Target, hemin receptor from Hyphomicrobiales (possibly a single domain): MRDPAIGPHNGKELELMLQGVKPLALFSAEDNMTPEAVGDVDFEPYVQSGRVLKFSQRLDGDRFETRIYCLPTEEWRAKLMLFIRQHIHDPSFRSVFSADDLHRLDGTLLGYSKDDIEAFIARIRSRRSAP

Starting antibody Fv, numbered sequentially along each chain: VH: EVQLVESGPSLVKPSQTLSLTCSVTGDSVTSKLWNWIRKFPGNKLEFMGYIGQKGGTYYKPSLKSRISITRDTSKNQYFLQLNSVTAEDTATYYCARQIIETKKKKDALDYWGQGTSVTVSS VL: DIQMTQTTSSLSASLGDGITISCRASQDIYKFLNWYQQKPDGTVKLLIYYASKLQSGVPSRFSGSGSGTDYSLTISNLEQEDIATYFCQQMISPTLTFGGGTKLEIK

Here is the predicted structure of the unmutated complex.
């Protein structure tokens, strides 16, 4: 049995990707965030050299840019993640996928273990239940 | 302390498969990136490939069709197989640990084996 | 692939001298440049990472510098134990590449 307190790969995304542990990372760059607060500033040299691929997207109405980084062999993960985000507000799409389903899919694409994903979902459910 | 020791044949015939073992002590083969590097006569070094923490591999594109890097976590060893060797594969073969610490801007081969000399000759 | 060039293949110097070994990359490597020492007995050690950061246990008479495509290794106050071949290596691209090496000899 594992301690569910192990969180996401925050602050370690580039290192874990270069080590081959994490296939894909996602950042949300809001208009008022510094590069340090977004947390992806160190990726640029690796993107320029081709060691990491970069994808970015801003959907209509969003106050943030989604930035996705992946290993070259994991491009399919990035494309799937972008597709999901493009349809996240479509009622037909949401009738098939629950919020928990989407969190599991995101966590899987980002390279989290199933234990870490379920611990995260449990924390999200706990917050929704709090007064 | 981390130590890496290469072992395997010193002579391989053309068209055969070269198989080498790297035995690791002081660290786990599941904790870092584990490289194979070779040095040709004339002192030119060539990166061949590595195996990473989850067992994923990366190979130099020119070698991809004939190289395989694997590991045995129970013995704490990783392996090189190079198929269809020719005299151009004559080299000293090194295993090396790659350490990555992005906060320190560190990405380097910090421990190397002593190397094992392999001659490809009929 | 990123090509790494060490134009000086051999260098002679006297004990106590300072020397500089040059390395050039075919494109910007953003200071992700390492230096390695291979002794005559075949042992290889990391000296410098990220162009100028000294690996733990390496004497302070070794130093590195450079940016963009041009890098150098400086050894001050040469000692007998510094007889070796020195290789630069870039770490930023998927395929790692090494310079051709510079062999240091004592006059």
């Amino acid at each position: 049995m594992r301690d569910p307190a192990i969180g996401p790969h925050n602050g370690k995304e580039l290192e874990l990707m270069l080590q081959g542990v994490k296939p894909l990372a996602l950042f949300s760059a809001e208009d008022n965030m510094t590069p340090e607060a977004v947390g992806d500033v160190d990726f640029e040299p690796y993107v320029q050299s081709g060691r990491v691929l970069k994808f970015s997207q801003r959907l209509d109405g969003d106050r943030f840019e989604t930035r996705i980084y992946c290993l070259p062999t994991e491009e399919w993960r990035a494309k799937l993640m972008l597709f999901i985000r493009q349809h996240i507000h479509d009622p037909s799409f949401r009738s098939v996928f629950s919020a928990d389903d989407l969190h599991r899919l995101d966590g899987t694409l980002l390279g989290y273990s199933k234990d870490d994903i379920e611990a995260f979902i449990a924390r999200i459910r706990s917050r929704r239940s709090a007064p | 302390e981390v130590q890496l020791v290469e072992s395997g044949p010193s002579l391989v015939k053309p068209s055969q498969t070269l198989s080498l073992t790297c035995s690791v002590t002081g660290d786990s083969v599941t904790s870092k990136l584990w490289n194979w590097i070779r040095k040709f006569p004339g002192n030119k070094l060539e990166f061949m490939g590595y195996i990473g923490q989850k067992g994923g591999t990366y190979y130099k594109p020119s070698l991809k069709s004939r190289i395989s890097i694997t590991r045995d976590t129970s013995k704490n060893q990783y392996f090189l197989q190079l198929n269809s060797v020719t005299a151009e594969d004559t080299a000293t073969y090194y295993c090396a640990r790659q350490i990555i610490e992005t906060k320190k801007k560190k990405d380097a081969l910090d421990y190397w084996g002593q190397g094992t000399s392999v001659t490809v000759s009929s | 692939d990123i090509q790494m060039t060490q134009t000086t293949s051999s260098l002679s110097a006297s004990l106590g001298d300072g020397i500089t070994i040059s390395c050039r990359a075919s494109q910007d490597i953003y200071k992700f440049l390492n230096w390695y020492q291979q002794k005559p007995d075949g042992t290889v050690k990391l000296l410098i990472y990220y162009a100028s950061k000294l690996q733990s246990g390496v004497p302070s008479r070794f130093s590195g510098s450079g940016s963009g495509t041009d890098y150098s290794l400086t050894i001050s106050n040469l000692e007998q134990e510094d007889i070796a071949t020195y290789f630069c290596q870039q770490m930023i691209s998927p395929t790692l590449t090494f310079g051709g090496g510079t062999k240091l000899e004592i006059k």

The site was largely helical. On one side, target L14, E15, L18, Q19 and the loop residue V21 faced the heavy chain. On the other, target P45, Y46, Q48 and S49 faced the light chain, with charged D42 and R51 within reach of CDR-H3. All structures and outcomes here came from prediction and may not reflect real binding.

The modeled complex suggested that light-chain Y30→R with I92→M greatly loosened binding relative to the starting design. Y30 had rested against target P45 and Q48, and I92 against P45, Y46 and S49. The mutant could not be placed reliably. Long, flexible side chains may have covered this patch poorly, though either mutation could have been responsible.

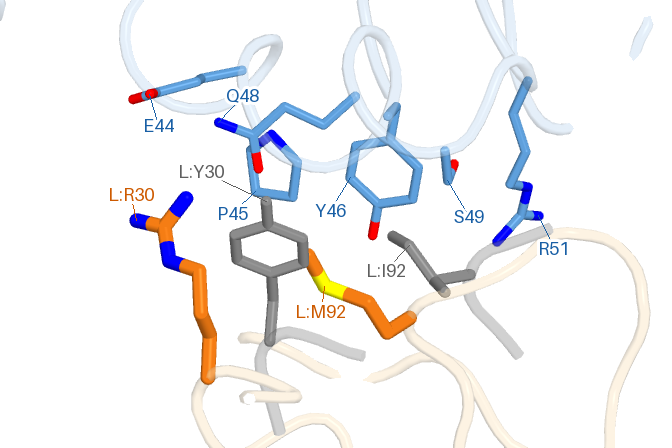
Light-chain I92→M and Y30→R near target P45, Y46, Q48 and S49, with old side chains gray, new ones orange and target residues blue. Dashes in these pictures mark polar contacts in a single prediction; only those that persist from model to model count as bonds in the text.

Heavy-chain L33→F with light-chain F32→L was expected to lower affinity sharply. L33 had touched target Q19, and F32 had lain against target P45 and Y46. No dependable binding geometry emerged. Crowding beside Q19 and the loss of a ring that suited proline and tyrosine were both plausible causes.

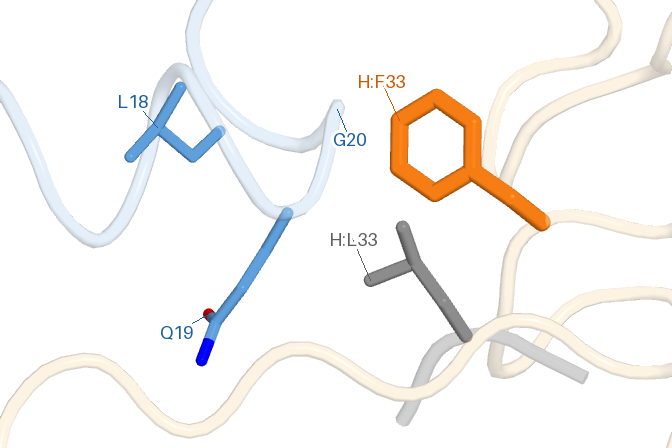
Heavy-chain L33→F beside target L18, Q19 and G20.

With heavy-chain Q53→L and I100→L, the complex was predicted to form about as readily as before, and the starting design was retained. L53 still touched target Q19 and V21 but could not hydrogen-bond to Q19 as glutamine had. L100 kept contact with target L18 and Q19 and reached E15, while losing a backbone hydrogen bond to Q19. Nonpolar contact may have offset the missing bonds.

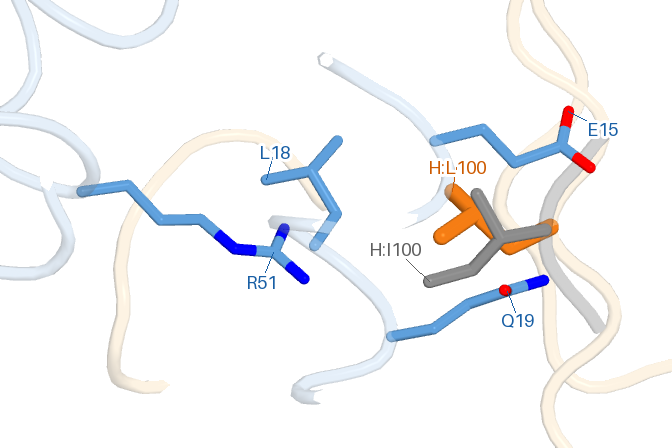
Heavy-chain I100→L near target E15, L18 and Q19.

One would have expected the mutant carrying heavy-chain T102→V and light-chain F32→T to bind more weakly than the starting design. V102 still lay against target L14 and E15, but lacked threonine's hydroxyl and made neither its side-chain nor its backbone hydrogen bond to E15. The small T32 lost steady contact with the target. Either loss could have contributed.

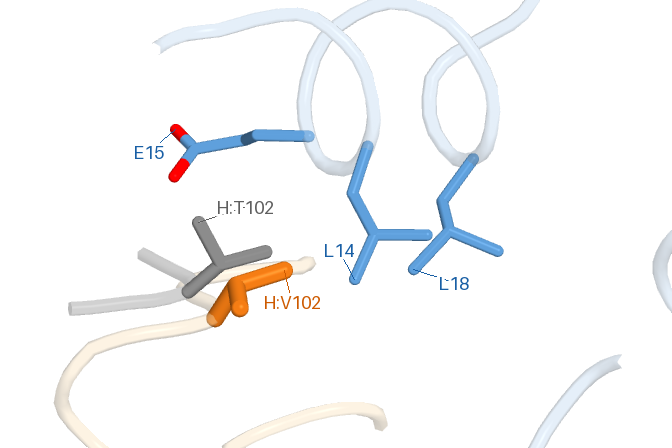
Heavy-chain T102→V beside target L14, E15 and L18.

For light-chain I92→D, the computed result was a large loss of binding. Isoleucine had nestled against target P45, Y46 and S49, with a backbone hydrogen bond to S49. The aspartate mutant's position on the target was uncertain, probably because a charge was costly to bury in this fairly nonpolar patch.

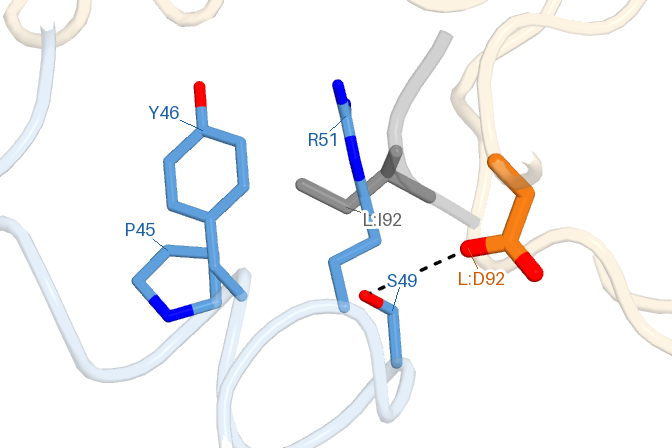
Light-chain I92→D near target P45, Y46 and S49.

Modeling indicated that heavy-chain K105→I loosened binding considerably. Lysine had formed a salt bridge with target D42, which isoleucine could not replace, and the mutant had no trustworthy placement. As a lone mutation, it suggested that this charge pair helped anchor CDR-H3.

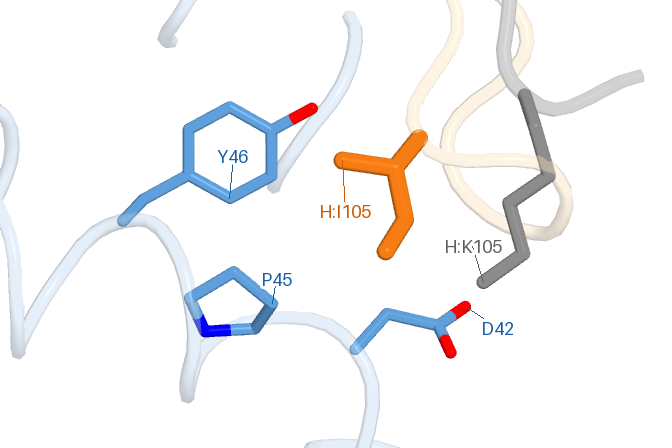
Heavy-chain K105→I near target D42, P45 and Y46.

Heavy-chain I100→D with light-chain P94→W was expected to reduce affinity steeply. I100 had covered target L18 and Q19, and P94 had sat against target G50 and R51. The mutant complex was not convincingly defined. A carboxylate beside a leucine, a bulky ring against the loop, or both might have been the cause.

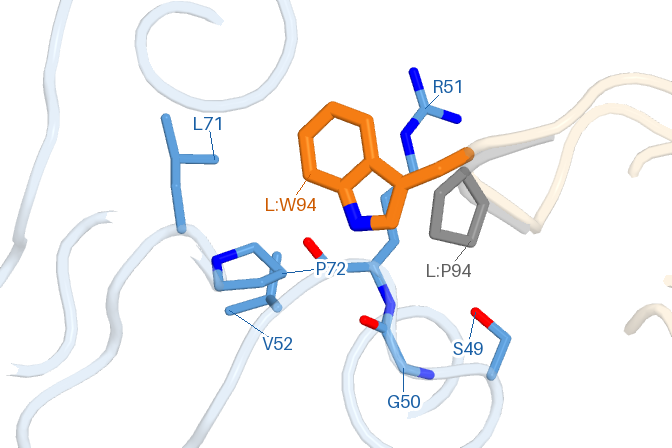
Light-chain P94→W, overlaid on the earlier design's pose, near target S49, G50 and R51.

Upon heavy-chain D107→K, the complex was predicted to form far less readily. Aspartate had made a salt bridge with target R51. Lysine presumably turned that attraction into repulsion, although no reliable structure was available to show it.

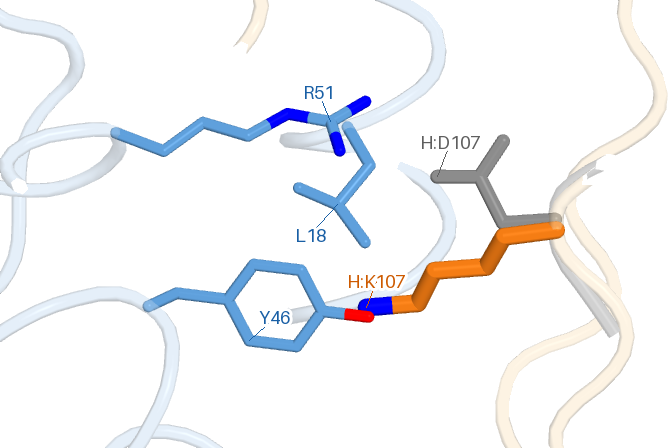
Heavy-chain D107→K, overlaid on the earlier design's pose, near target L18, Y46 and R51.

The mutant combining heavy-chain K54→I and T102→G would be expected to bind much more weakly than the starting design. K54 had touched target V21 and hydrogen-bonded to its backbone, while T102 had engaged target L14 and E15. How the mutant sat was unresolved. Both side chains lost their hydrogen-bonding groups, and glycine may also have made CDR-H3 too flexible.

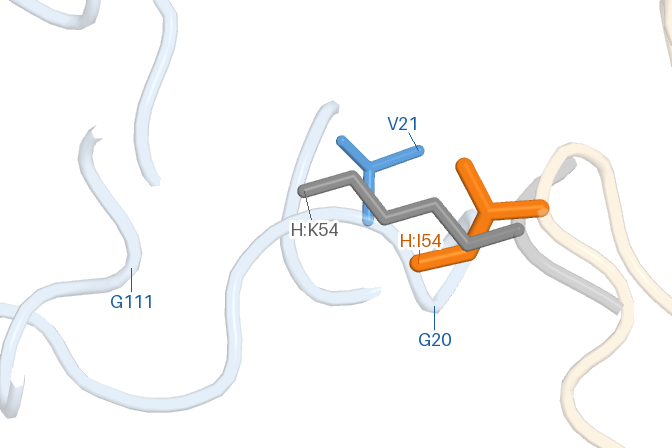
Heavy-chain K54→I near target G20 and V21.

For heavy-chain Q53→R, the prediction was a gain in binding, and this mutant became the best design so far. Arginine preserved glutamine's hydrogen bond to target Q19 and its contacts with Q19 and V21, and a backbone-to-backbone hydrogen bond with Q19 appeared. The longer polar side chain may have let CDR-H2 settle more favorably at the end of the helix.

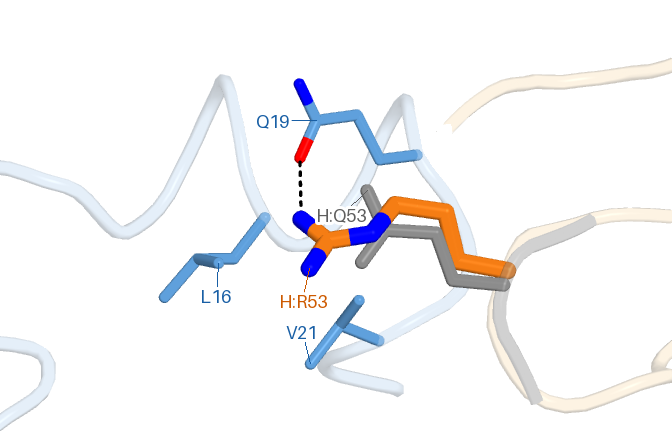
Heavy-chain Q53→R near target L16, Q19 and V21.

The modeled complex suggested that adding heavy-chain G52→N and light-chain P94→N tightened binding, and both were carried forward. G52 had only grazed target Q19, whereas N52 rested against target G20. N94 kept proline's contact with target R51 but not with G50. Filling space beside G20 may have helped, but the two mutations were not tested separately.

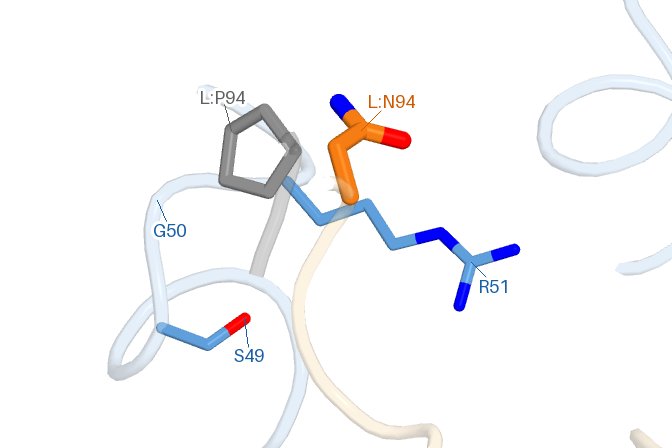
Light-chain P94→N beside target S49, G50 and R51.

Heavy-chain L33→K with R53→Y was expected to lower affinity relative to the best design so far. K33 still touched target Q19 and gained a hydrogen bond to the target L18 backbone, but brought a positive charge close to target R51. Y53 touched only target V21, giving up both hydrogen bonds to Q19, and heavy-chain N52 lost contact with G20. Repulsion and a looser hold on Q19 probably outweighed the new bond.

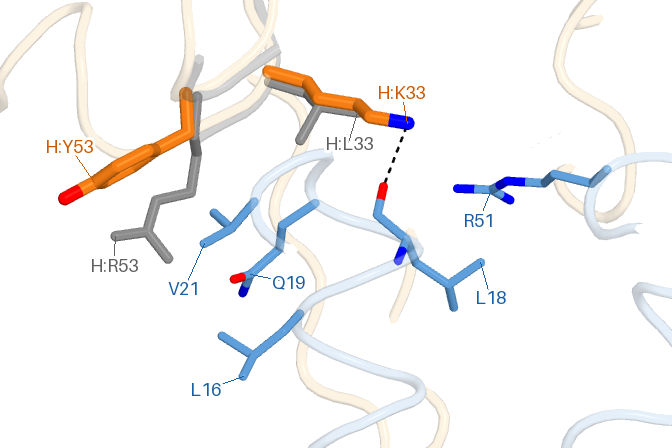
Heavy-chain R53→Y and L33→K near target L18, Q19, V21 and R51.

With heavy-chain L33→V and D107→E, the complex was predicted to form more readily, making this the best design so far. The smaller V33 retained contact with target Q19. E107 kept the salt bridge to target R51 and added a hydrogen bond to target Y46. Glutamate's extra reach offered a likely explanation, though valine may have contributed too.

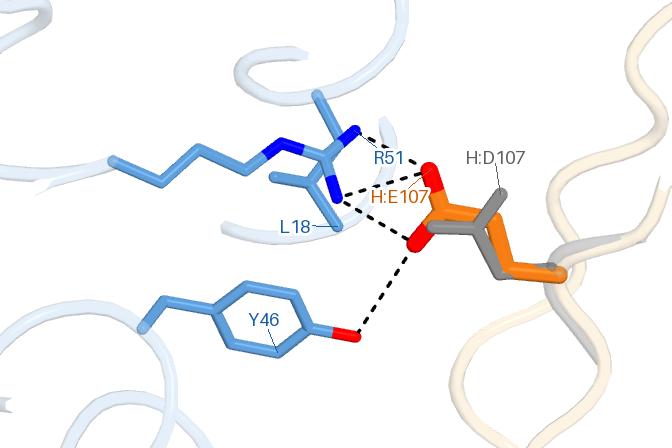
Heavy-chain D107→E near target L18, Y46 and R51.

One would have expected heavy-chain E107→G with light-chain Y30→K to give far weaker binding than the best design so far. Glycine removed the carboxylate that engaged target Y46 and R51, and lysine replaced the ring lying against target P45 and Q48. The mutant found no credible placement. This echoed earlier mutants at both positions without separating their effects.

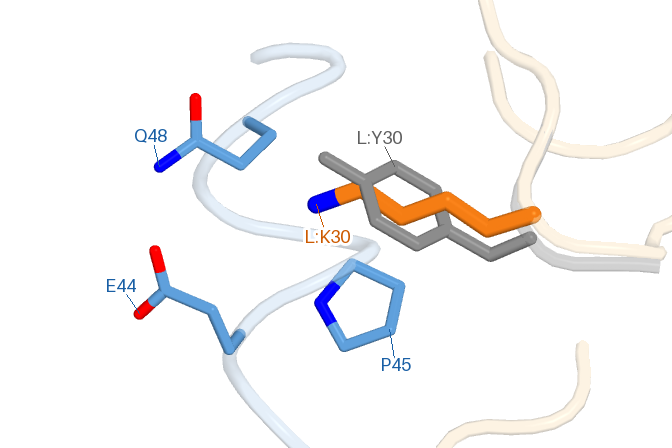
Light-chain Y30→K, overlaid on the earlier design's pose, near target E44, P45 and Q48.

For heavy-chain V33→Y with light-chain F32→L, the computed result was a large loss of binding against the best design so far. Y33 kept contact with target Q19, reached L18 and hydrogen-bonded to the L18 and G20 backbones, while heavy-chain K103 gained a bond to the target G11 backbone. However, L32 touched only target Y46, losing P45. Heavy-chain N52 also left G20, heavy-chain R53 lost its backbone bond to Q19, and light-chain Y30 left Q48. The interface seemed to have shifted, but both aromatics tried at heavy-chain 33 came with F32→L, so the cause remained ambiguous.

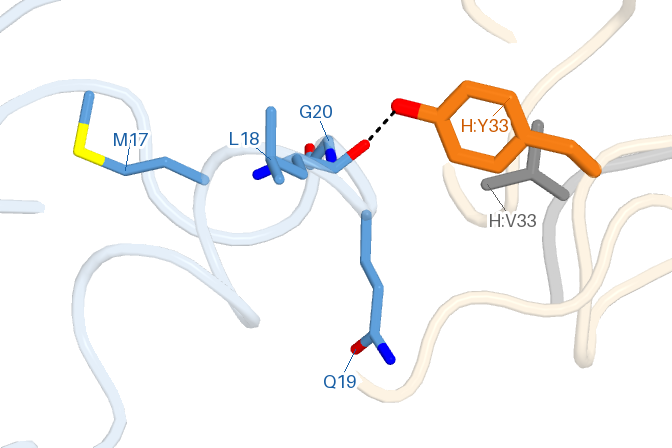
Heavy-chain V33→Y near target L18, Q19 and G20.

The best design overall carried heavy-chain L33→V, G52→N, Q53→R and D107→E with light-chain P94→N. It had a confidently modeled interface and was predicted to bind far better than the start.

Final Fv: VH: EVQLVESGPSLVKPSQTLSLTCSVTGDSVTSKVWNWIRKFPGNKLEFMGYINRKGGTYYKPSLKSRISITRDTSKNQYFLQLNSVTAEDTATYYCARQIIETKKKKEALDYWGQGTSVTVSS VL: DIQMTQTTSSLSASLGDGITISCRASQDIYKFLNWYQQKPDGTVKLLIYYASKLQSGVPSRFSGSGSGTDYSLTISNLEQEDIATYFCQQMISNTLTFGGGTKLEIK

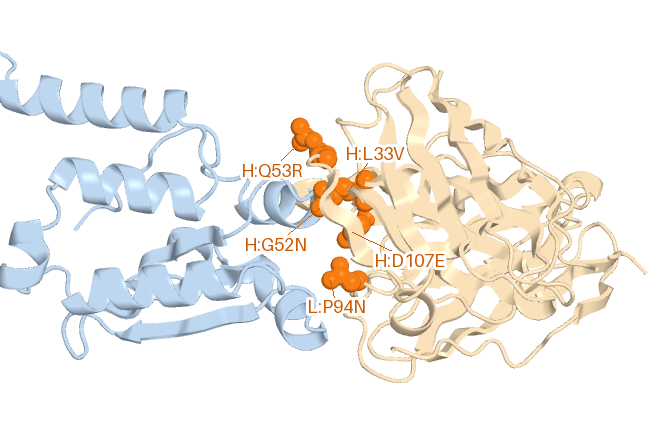
The whole final complex, with the target pale blue, the binder pale orange and side chains differing from the start as orange spheres.

Overall, the predictions favored complementary charges in CDR-H3: lysine at heavy-chain 105 for target D42, and an acid at 107 for target R51, with glutamate also reaching Y46. Around target Q19, they favored arginine at heavy-chain 53 and, on evidence from paired mutations, a compact nonpolar residue at 33, asparagine at 52, isoleucine or leucine at 100, and threonine at 102 beside target E15. Target P45 and Y46 appeared to want nonpolar cover from light-chain I92 and, less certainly, aromatics at light-chain 30 and 32, while asparagine at 94 was accommodated beside R51. The predictions argued against breaking either salt bridge, placing positive charge near R51, burying an acid in a nonpolar patch, or gaining new hydrogen bonds at the expense of established contacts.